The target was the extradiol ring-cleavage dioxygenase LigAB LigA subunit domain-containing protein from Xanthomonadaceae.

Target sequence: MTLSDSLVDKLLDKLATDDDFRAAFQNDPRQALASLGYGPAADAGVQRGAWMCLAVSQLASKDAIAASRDALRAQLLSAKSAHSPILLEMPRR

Starting minibinder sequence: SDEEYVEDLAEVVARRMKNIDEEAQENGNFEELAEELLEQAREQVDEMSEKEREILAKKLLKKGIKKGIKNYKEYKKFVKKLLQ

Folding the sequences together gives this model.
């Protein structure tokens, strides 16, 4: 399951700037993706999607997300990972 | 604090390794998936001191037992590689 360039850019913009979206994403990544226009998340008949690889226990700060944007973008556009990027939760020191 | 950072990283990595362990029981791809996580985590670990790395290793091994990782031999290999 891969995300489009446009969707990844929207996601990273919101995670870096929007406190309400950040809370929603951490609580329910499926619904948060639906709110950005990710069609599979909005379709109740769809069981598997990108949200399964985006769950986090504790989202990194807005500044950390912004600082890690290029690395996060590359990882989110990759089809390789079965799990969310560590940079969504643990910034570098 | 530095101790909190090491504890938090240990928990994130161990949780993800448990998920990899569960997937590998069906698909047998533990080493492949673990290498992806190793690549992601190396940049955080490379900045750690030797003391911090020792603490991280101990926490990861303990958490692997607590989380019930079944591929524990391969998990220990992952922990060793991460700290090189």
């Amino acid at each position: 399951m891969t995300l489009s360039d446009s969707l990844v850019d929207k996601l990273l913009d919101k995670l870096a700037t929007d406190d309400d979206f950040r809370a929603a994403f951490q609580n329910d990544p499926r619904q948060a993706l639906a709110s950005l226009g990710y069609g599979p998340a909005a379709d109740a008949g769809v069981q598997r999607g990108a949200w399964m690889c985006l769950a986090v226990s504790q989202l990194a700060s807005k500044d950390a997300i912004a600082a890690s944007r290029d690395a996060l973008r590359a990882q989110l556009l990759s089809a390789k990972s079965a799990h969310s990027p560590i940079l969504l939760e643990m910034p570098r020191r | 604090s530095d101790e909190e950072y090491v504890e938090d990283l240990a928990e994130v990595v161990a949780r993800r390794m448990k998920n990899i362990d569960e997937e590998a029981q069906e698909n047998g791809n533990f080493e492949e998936l673990a290498e992806e996580l190793l690549e992601q985590a190396r940049e955080q670990v490379d900045e750690m001191s030797e003391k911090e790395r020792e603490i991280l290793a101990k926490k990861l091994l303990k958490k692997g037992i607590k989380k019930g990782i079944k591929n524990y031999k391969e998990y220990k290999k992952f922990v060793k590689k991460l700290l090189q």

All structures and outcomes reported here were computed, and remain plausible predictions that no experiment has confirmed.

## Mutant 1: Q44->F

Q44->F, in binder helix 2, ranked far higher than the starting design. The glutamine had hydrogen-bonded to the backbone of target M90 and rested against R92. Phenylalanine gave up that bond but contacted target I86, L87, M90, P91 and R92, suggesting that a large ring suited this mostly nonpolar patch. This mutant became the template, the best design so far and the basis for further mutations.

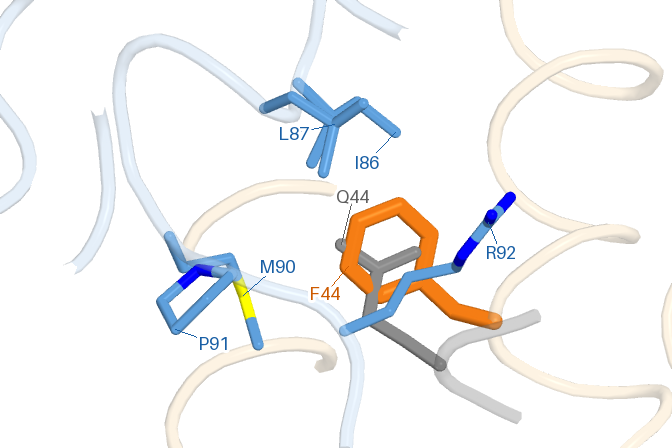
Q44->F with target I86, L87, M90, P91 and R92, showing the old side chain in gray, the new one in orange and target residues in blue. The close-ups each come from a single predicted structure, whose polar contacts are dashed; the text counts only contacts that most of the models share.

## Mutant 2: F44->K

F44->K scored far below the template. The ring's contacts with target I86, L87 and M90 through R92 were removed, and the mutant could not be placed reliably on the target. A flexible, charged lysine was probably a poor substitute on a nonpolar surface bordered by arginine.

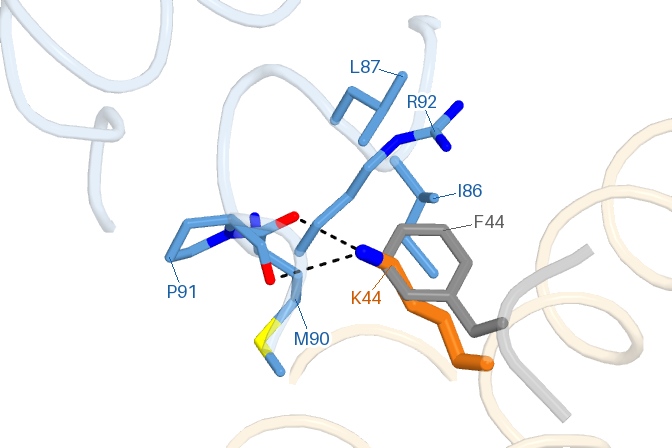
F44->K with target I86, L87, M90, P91 and R92.

## Mutant 3: Q40->I

With Q40->I in helix 2, the modelled interaction became much weaker. Glutamine had both lain against target I86 and hydrogen-bonded to its backbone. Isoleucine touched target Q75, S84 and I86, but its side chain could not form that bond. The added packing apparently did not compensate for depriving the target backbone of a polar partner.

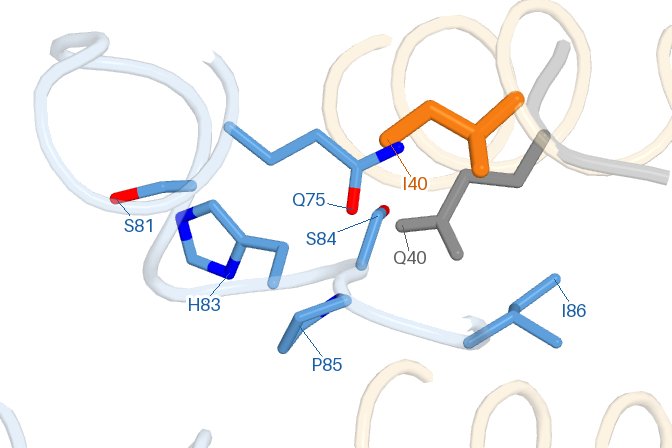
Q40->I beside target Q75, S81 and H83 through I86.

## Mutant 4: I20->K

I20->K, in helix 1, ranked about level with the template and was not kept. Isoleucine had no consistent target contact in this template, and lysine only grazed target H83. The position seemed peripheral enough to accept a charge.

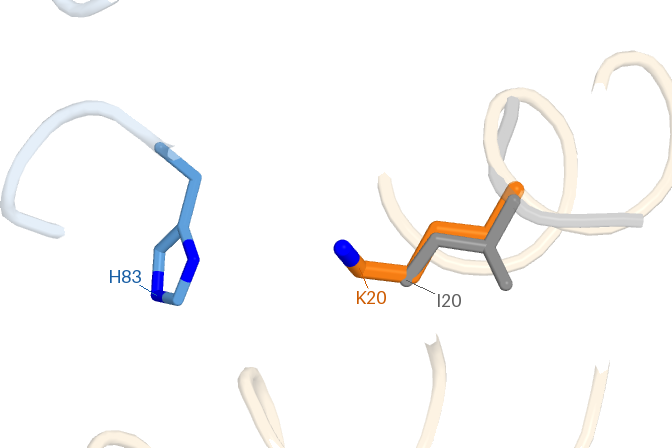
I20->K near target H83.

## Mutant 5: N19->Y/N29->D

N19->Y/N29->D scored above the template. Neither asparagine had engaged the target consistently. The new tyrosine in helix 1 settled against target A82, while binder D29, in a loop, still had no lasting contact. Elsewhere, binder R16 gained packing with target H83, and binder Q40 with target Q75. The ring may have extended the interface over the small alanine, but neither mutation was tested alone. Both joined F44 in the new template.

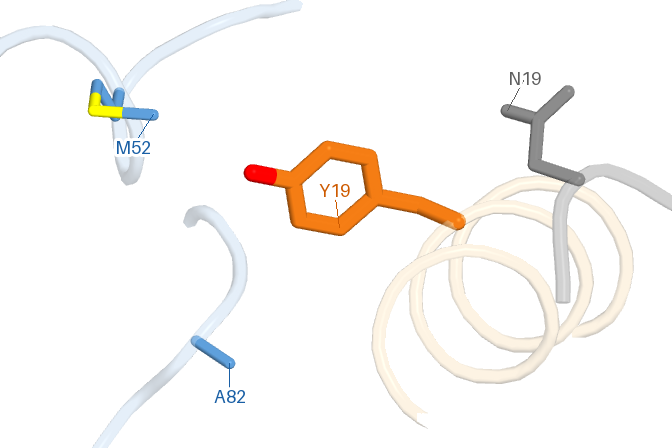
N19->Y with target M52 and A82.

## Mutant 6: E47->L

E47->L, in helix 2, left the modelled interaction essentially unchanged and was not adopted. Glutamate had only brushed target R92 and R93. Leucine lay against R93, but binder Y5 lost contact with target R92 and binder L9 with target I86. The acidic group appeared dispensable despite the nearby arginines.

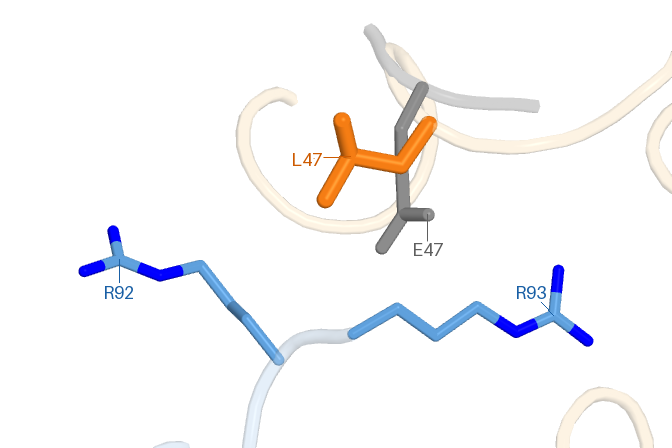
E47->L beside target R92 and R93.

## Mutant 7: R15->K

The helix 1 mutation R15->K scored on a par with the template. Lysine preserved the hydrogen bond to target S57 and the salt bridge to target E89, losing only the packing against S57. Either long, positive side chain seemed adequate, and the template retained arginine.

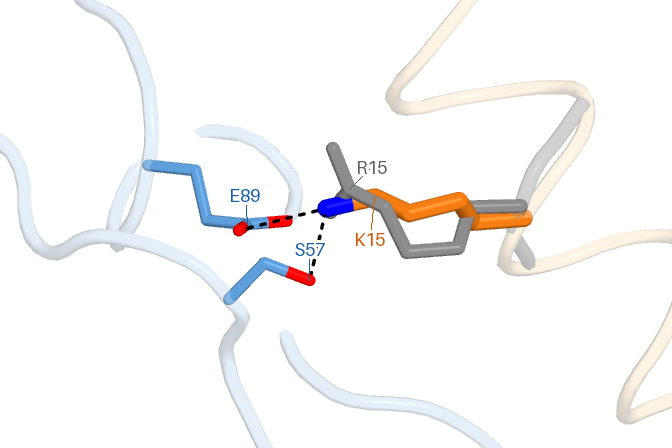
R15->K with target S57 and E89.

## Mutant 8: Y5->L/E43->R

Y5->L/E43->R ranked far lower than the template. In helix 1, tyrosine had contacted target M90, R92 and R93 and hydrogen-bonded to the R93 backbone, whereas leucine scarcely reached M90. In helix 2, reversing the charge of E43 removed its salt bridge to target R92. Binder D2 also lost its salt bridge to target R93. Both mutations plausibly loosened the hold on the target's basic tail, although their effects could not be separated.

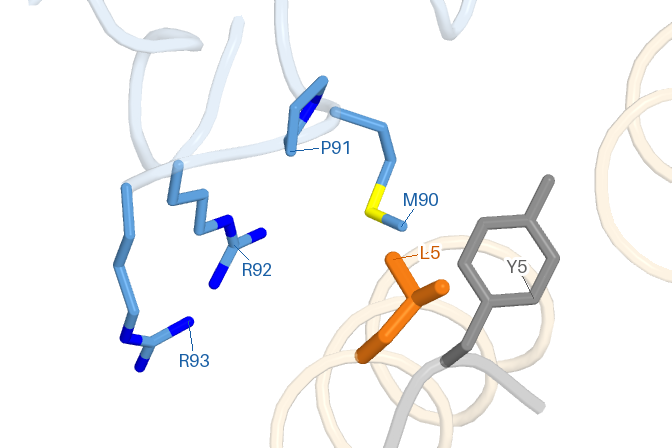
Y5->L with target M90, P91, R92 and R93.

## Mutant 9: M48->E

M48->E, in the loop after helix 2, made the modelled interaction much weaker. Methionine had made only glancing contact with target R93, and glutamate made no persistent contact, so direct interactions did not explain the size of the drop. Binder D2, Y5 and R16 lost contacts with target R93, R92 and H83, respectively, perhaps because methionine had helped position the binder's helices.

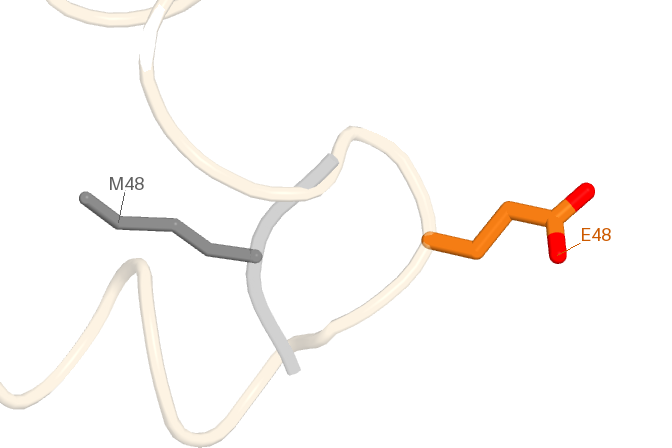
M48->E with the old binder overlaid on the new pose and no target residue near enough to draw.

## Mutant 10: F44->E

F44->E scored far below the template. Glutamate formed a salt bridge with target R93 but abandoned the patch around I86, L87 and M90 that the ring had covered. Binder D2 also lost its own salt bridge to that arginine. Since both charges had now fared poorly at binder position 44, nonpolar coverage appeared to matter more than charge pairing.

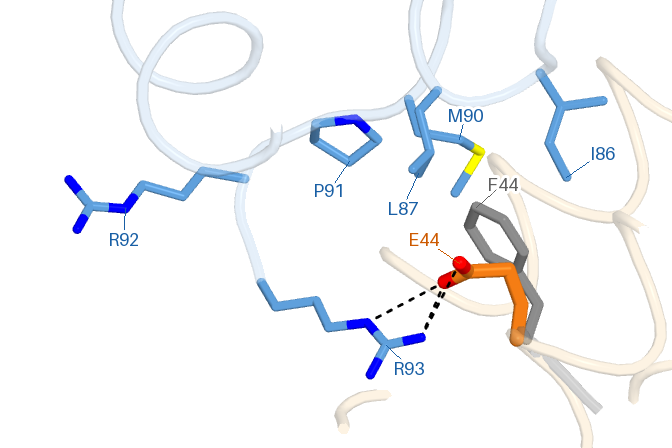
F44->E with target I86, L87 and M90 through R93.

## Mutant 11: R16->S

R16->S, in helix 1, ranked lower than the template. Arginine had hydrogen-bonded to the backbone of target S84 and P85 and to the S84 side chain, paired with E89, and lain against H83 and I86. Serine kept only the H83 contact and was probably too short to span this polar network.

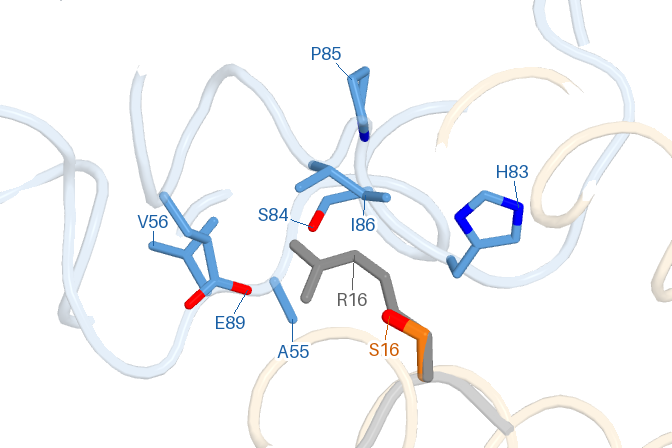
R16->S with target A55, V56, H83 through I86 and E89.

## Mutant 12: L37->T

After L37->T in helix 2, the modelled interaction was much weaker. Leucine had fitted against target H83 and I86, with its backbone hydrogen-bonded to H83. Threonine only skimmed both residues, suggesting that the site needed the reach and nonpolar surface of the larger side chain.

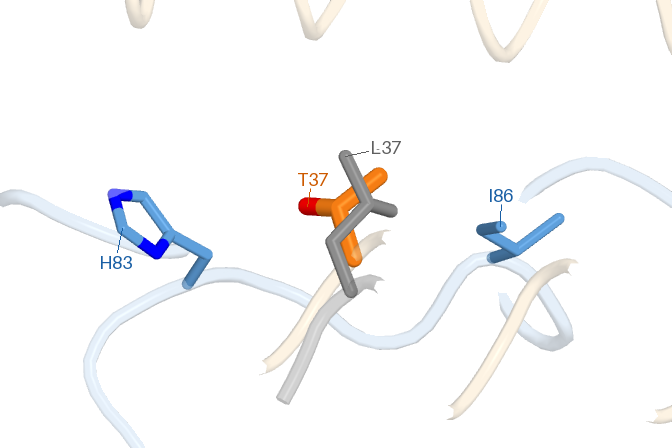
L37->T beside target H83 and I86.

## Mutant 13: V12->K/E36->L

V12->K/E36->L scored below the template. In helix 1, valine had contacted target I86 and M90; lysine kept M90 but exchanged I86 for E89 without forming a salt bridge. In helix 2, leucine contacted target K80, whereas glutamate had met S81. Placing a charge beside the nonpolar patch may have been costly, but neither mutation was isolated.

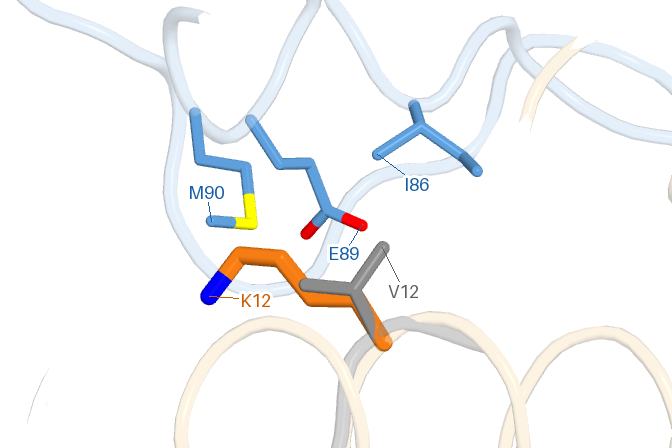
V12->K with target I86, E89 and M90.

## Mutant 14: Q40->L

Q40->L ranked far lower than the template. Leucine retained glutamine's packing against target Q75 and I86 but lost the hydrogen bond to the I86 backbone. New hydrogen bonds from binder E36 to target S81, A82 and H83 did not rescue the design. As with isoleucine, the result pointed to a need for the glutamine amide.

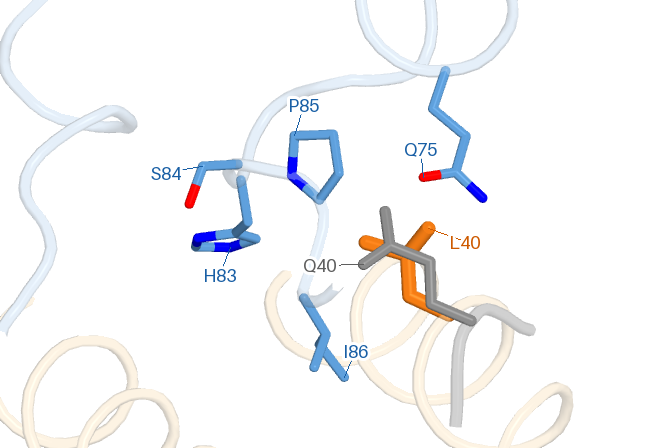
Q40->L with target Q75 and H83 through I86.

## Mutant 15: Q40->I/A41->L

The neighboring helix 2 mutations Q40->I/A41->L greatly weakened the modelled interaction. Leucine reached target I86 more fully than alanine had, and isoleucine contacted target H83 and I86, but the bond to the I86 backbone was again absent. That loss could have accounted for the outcome, leaving the effect of A41->L unresolved.

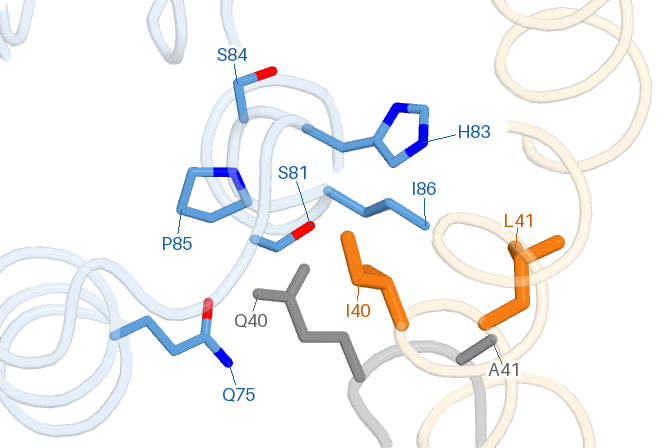
Q40->I/A41->L with target Q75, S81 and H83 through I86.

## Mutant 16: E47->W

E47->W scored below the template. Glutamate had lightly touched target R92 and R93, and tryptophan, for all its size, only grazed R93. The contacts lost elsewhere with E47->L disappeared again, as did that between binder Q40 and target Q75. Because leucine had been tolerated, the bulkier ring may have disturbed the fit nearby.

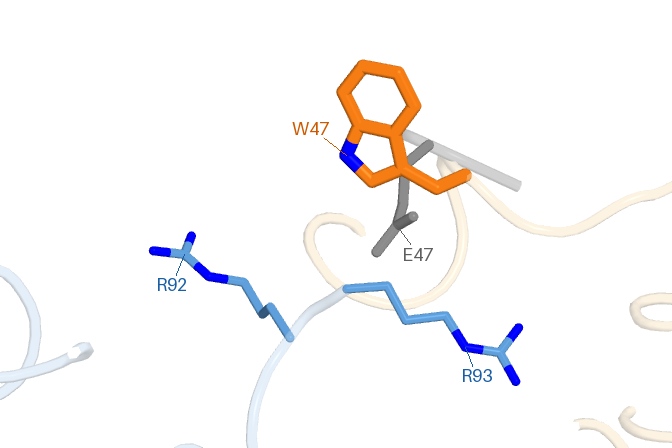
E47->W near target R92 and R93.

## Mutant 17: Q40->I/E47->Y

Q40->I/E47->Y ranked far lower than the template. Isoleucine maintained contact with target Q75 and I86 without the backbone hydrogen bond, while tyrosine, like the glutamate before it, hardly engaged target R93. Q40->I alone had caused a large drop in an earlier template and was the likelier cause here.

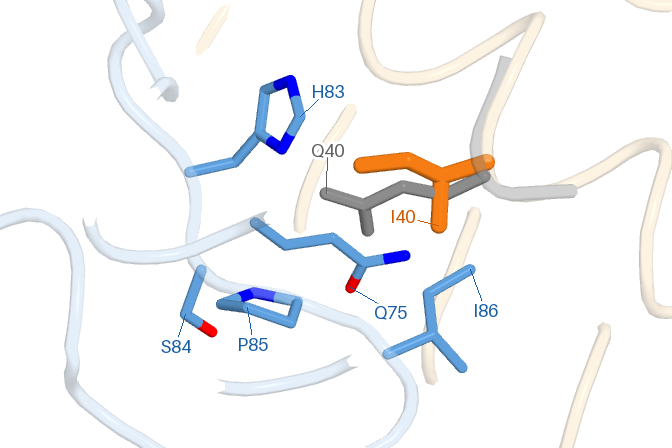
Q40->I with target Q75 and H83 through I86.

## Mutant 18: L9->I/R16->Q

With L9->I/R16->Q, both in helix 1, the design scored far below the template. Binder position 9 shifted from target I86 and M90 to M90 and P91. Glutamine reduced the extensive network of binder R16 to a hydrogen bond with target E89. The loss of arginine probably contributed, as R16->S had suggested, but the share due to L9->I was unknown.

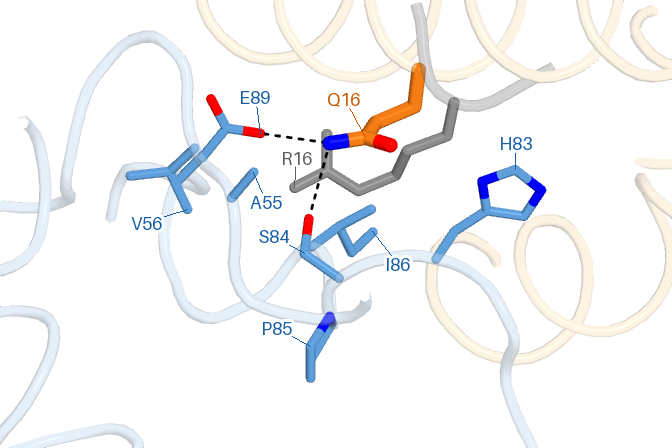
R16->Q with target A55, V56, H83 through I86 and E89.

## Mutant 19: E23->D/F44->K

E23->D/F44->K gave a much weaker modelled interaction. At position 23 in helix 1, both acids only brushed target R48, with aspartate also grazing A82. Lysine contacted target I86 and hydrogen-bonded to the M90 backbone but lacked the ring's broad coverage. Given its earlier result alone, F44->K probably explained most of the decline.

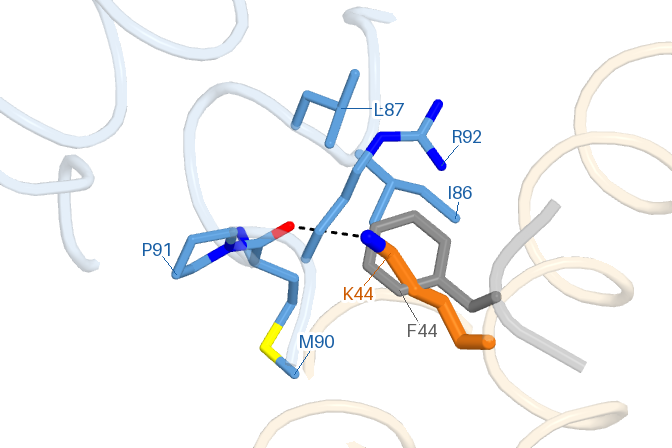
F44->K beside target I86, L87, M90, P91 and R92.

## Final design and target preferences

The best design was mutant 5, which carried Q44->F together with N19->Y/N29->D. It ranked far higher than the starting design, and its interface was predicted with confidence.

Final sequence: SDEEYVEDLAEVVARRMKYIDEEAQENGDFEELAEELLEQAREFVDEMSEKEREILAKKLLKKGIKKGIKNYKEYKKFVKKLLQ

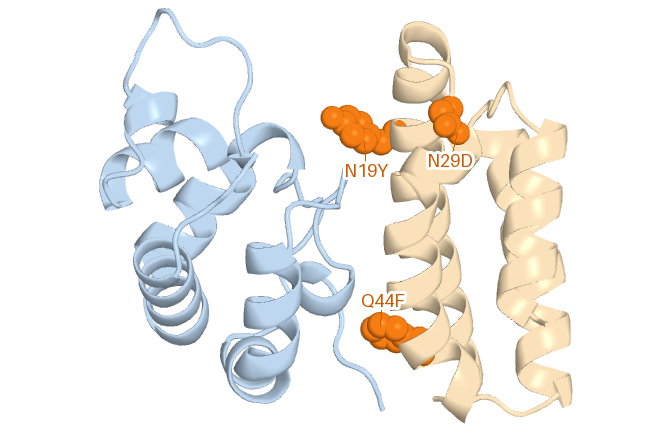
The final complex, with the target in pale blue, the binder in pale orange and the side chains that differ from the start as orange spheres.

The predictions favored a binder that covered the nonpolar side chains of the target's C-terminal segment while hydrogen-bonding to its backbone. Phenylalanine at binder position 44 gave the clearest gain, spanning target I86, L87 and M90 through R92. Binder L37 supplied nonpolar bulk against target H83 and I86. Binder L9 and V12 also met target I86 and M90, though they were changed only in double mutants.

Among polar residues, the predictions favored glutamine at binder position 40 for the target I86 backbone, arginine at 16 for target S84, P85 and E89, and either arginine or lysine at 15 for target S57 and E89. Binder Y5 and the acidic D2, E43 and E52 engaged the target's terminal arginines, and binder Y19 added contact with target A82, although none of these was tested individually.

The predictions disfavored either charge at binder position 44, shorter side chains at 16 and 37, tryptophan at 47, and glutamate in place of M48 despite its marginal target contact. Added hydrophobicity was favored where it covered a nonpolar patch, as at position 44, and consistently disfavored at position 40, where it displaced a hydrogen bond to the target backbone.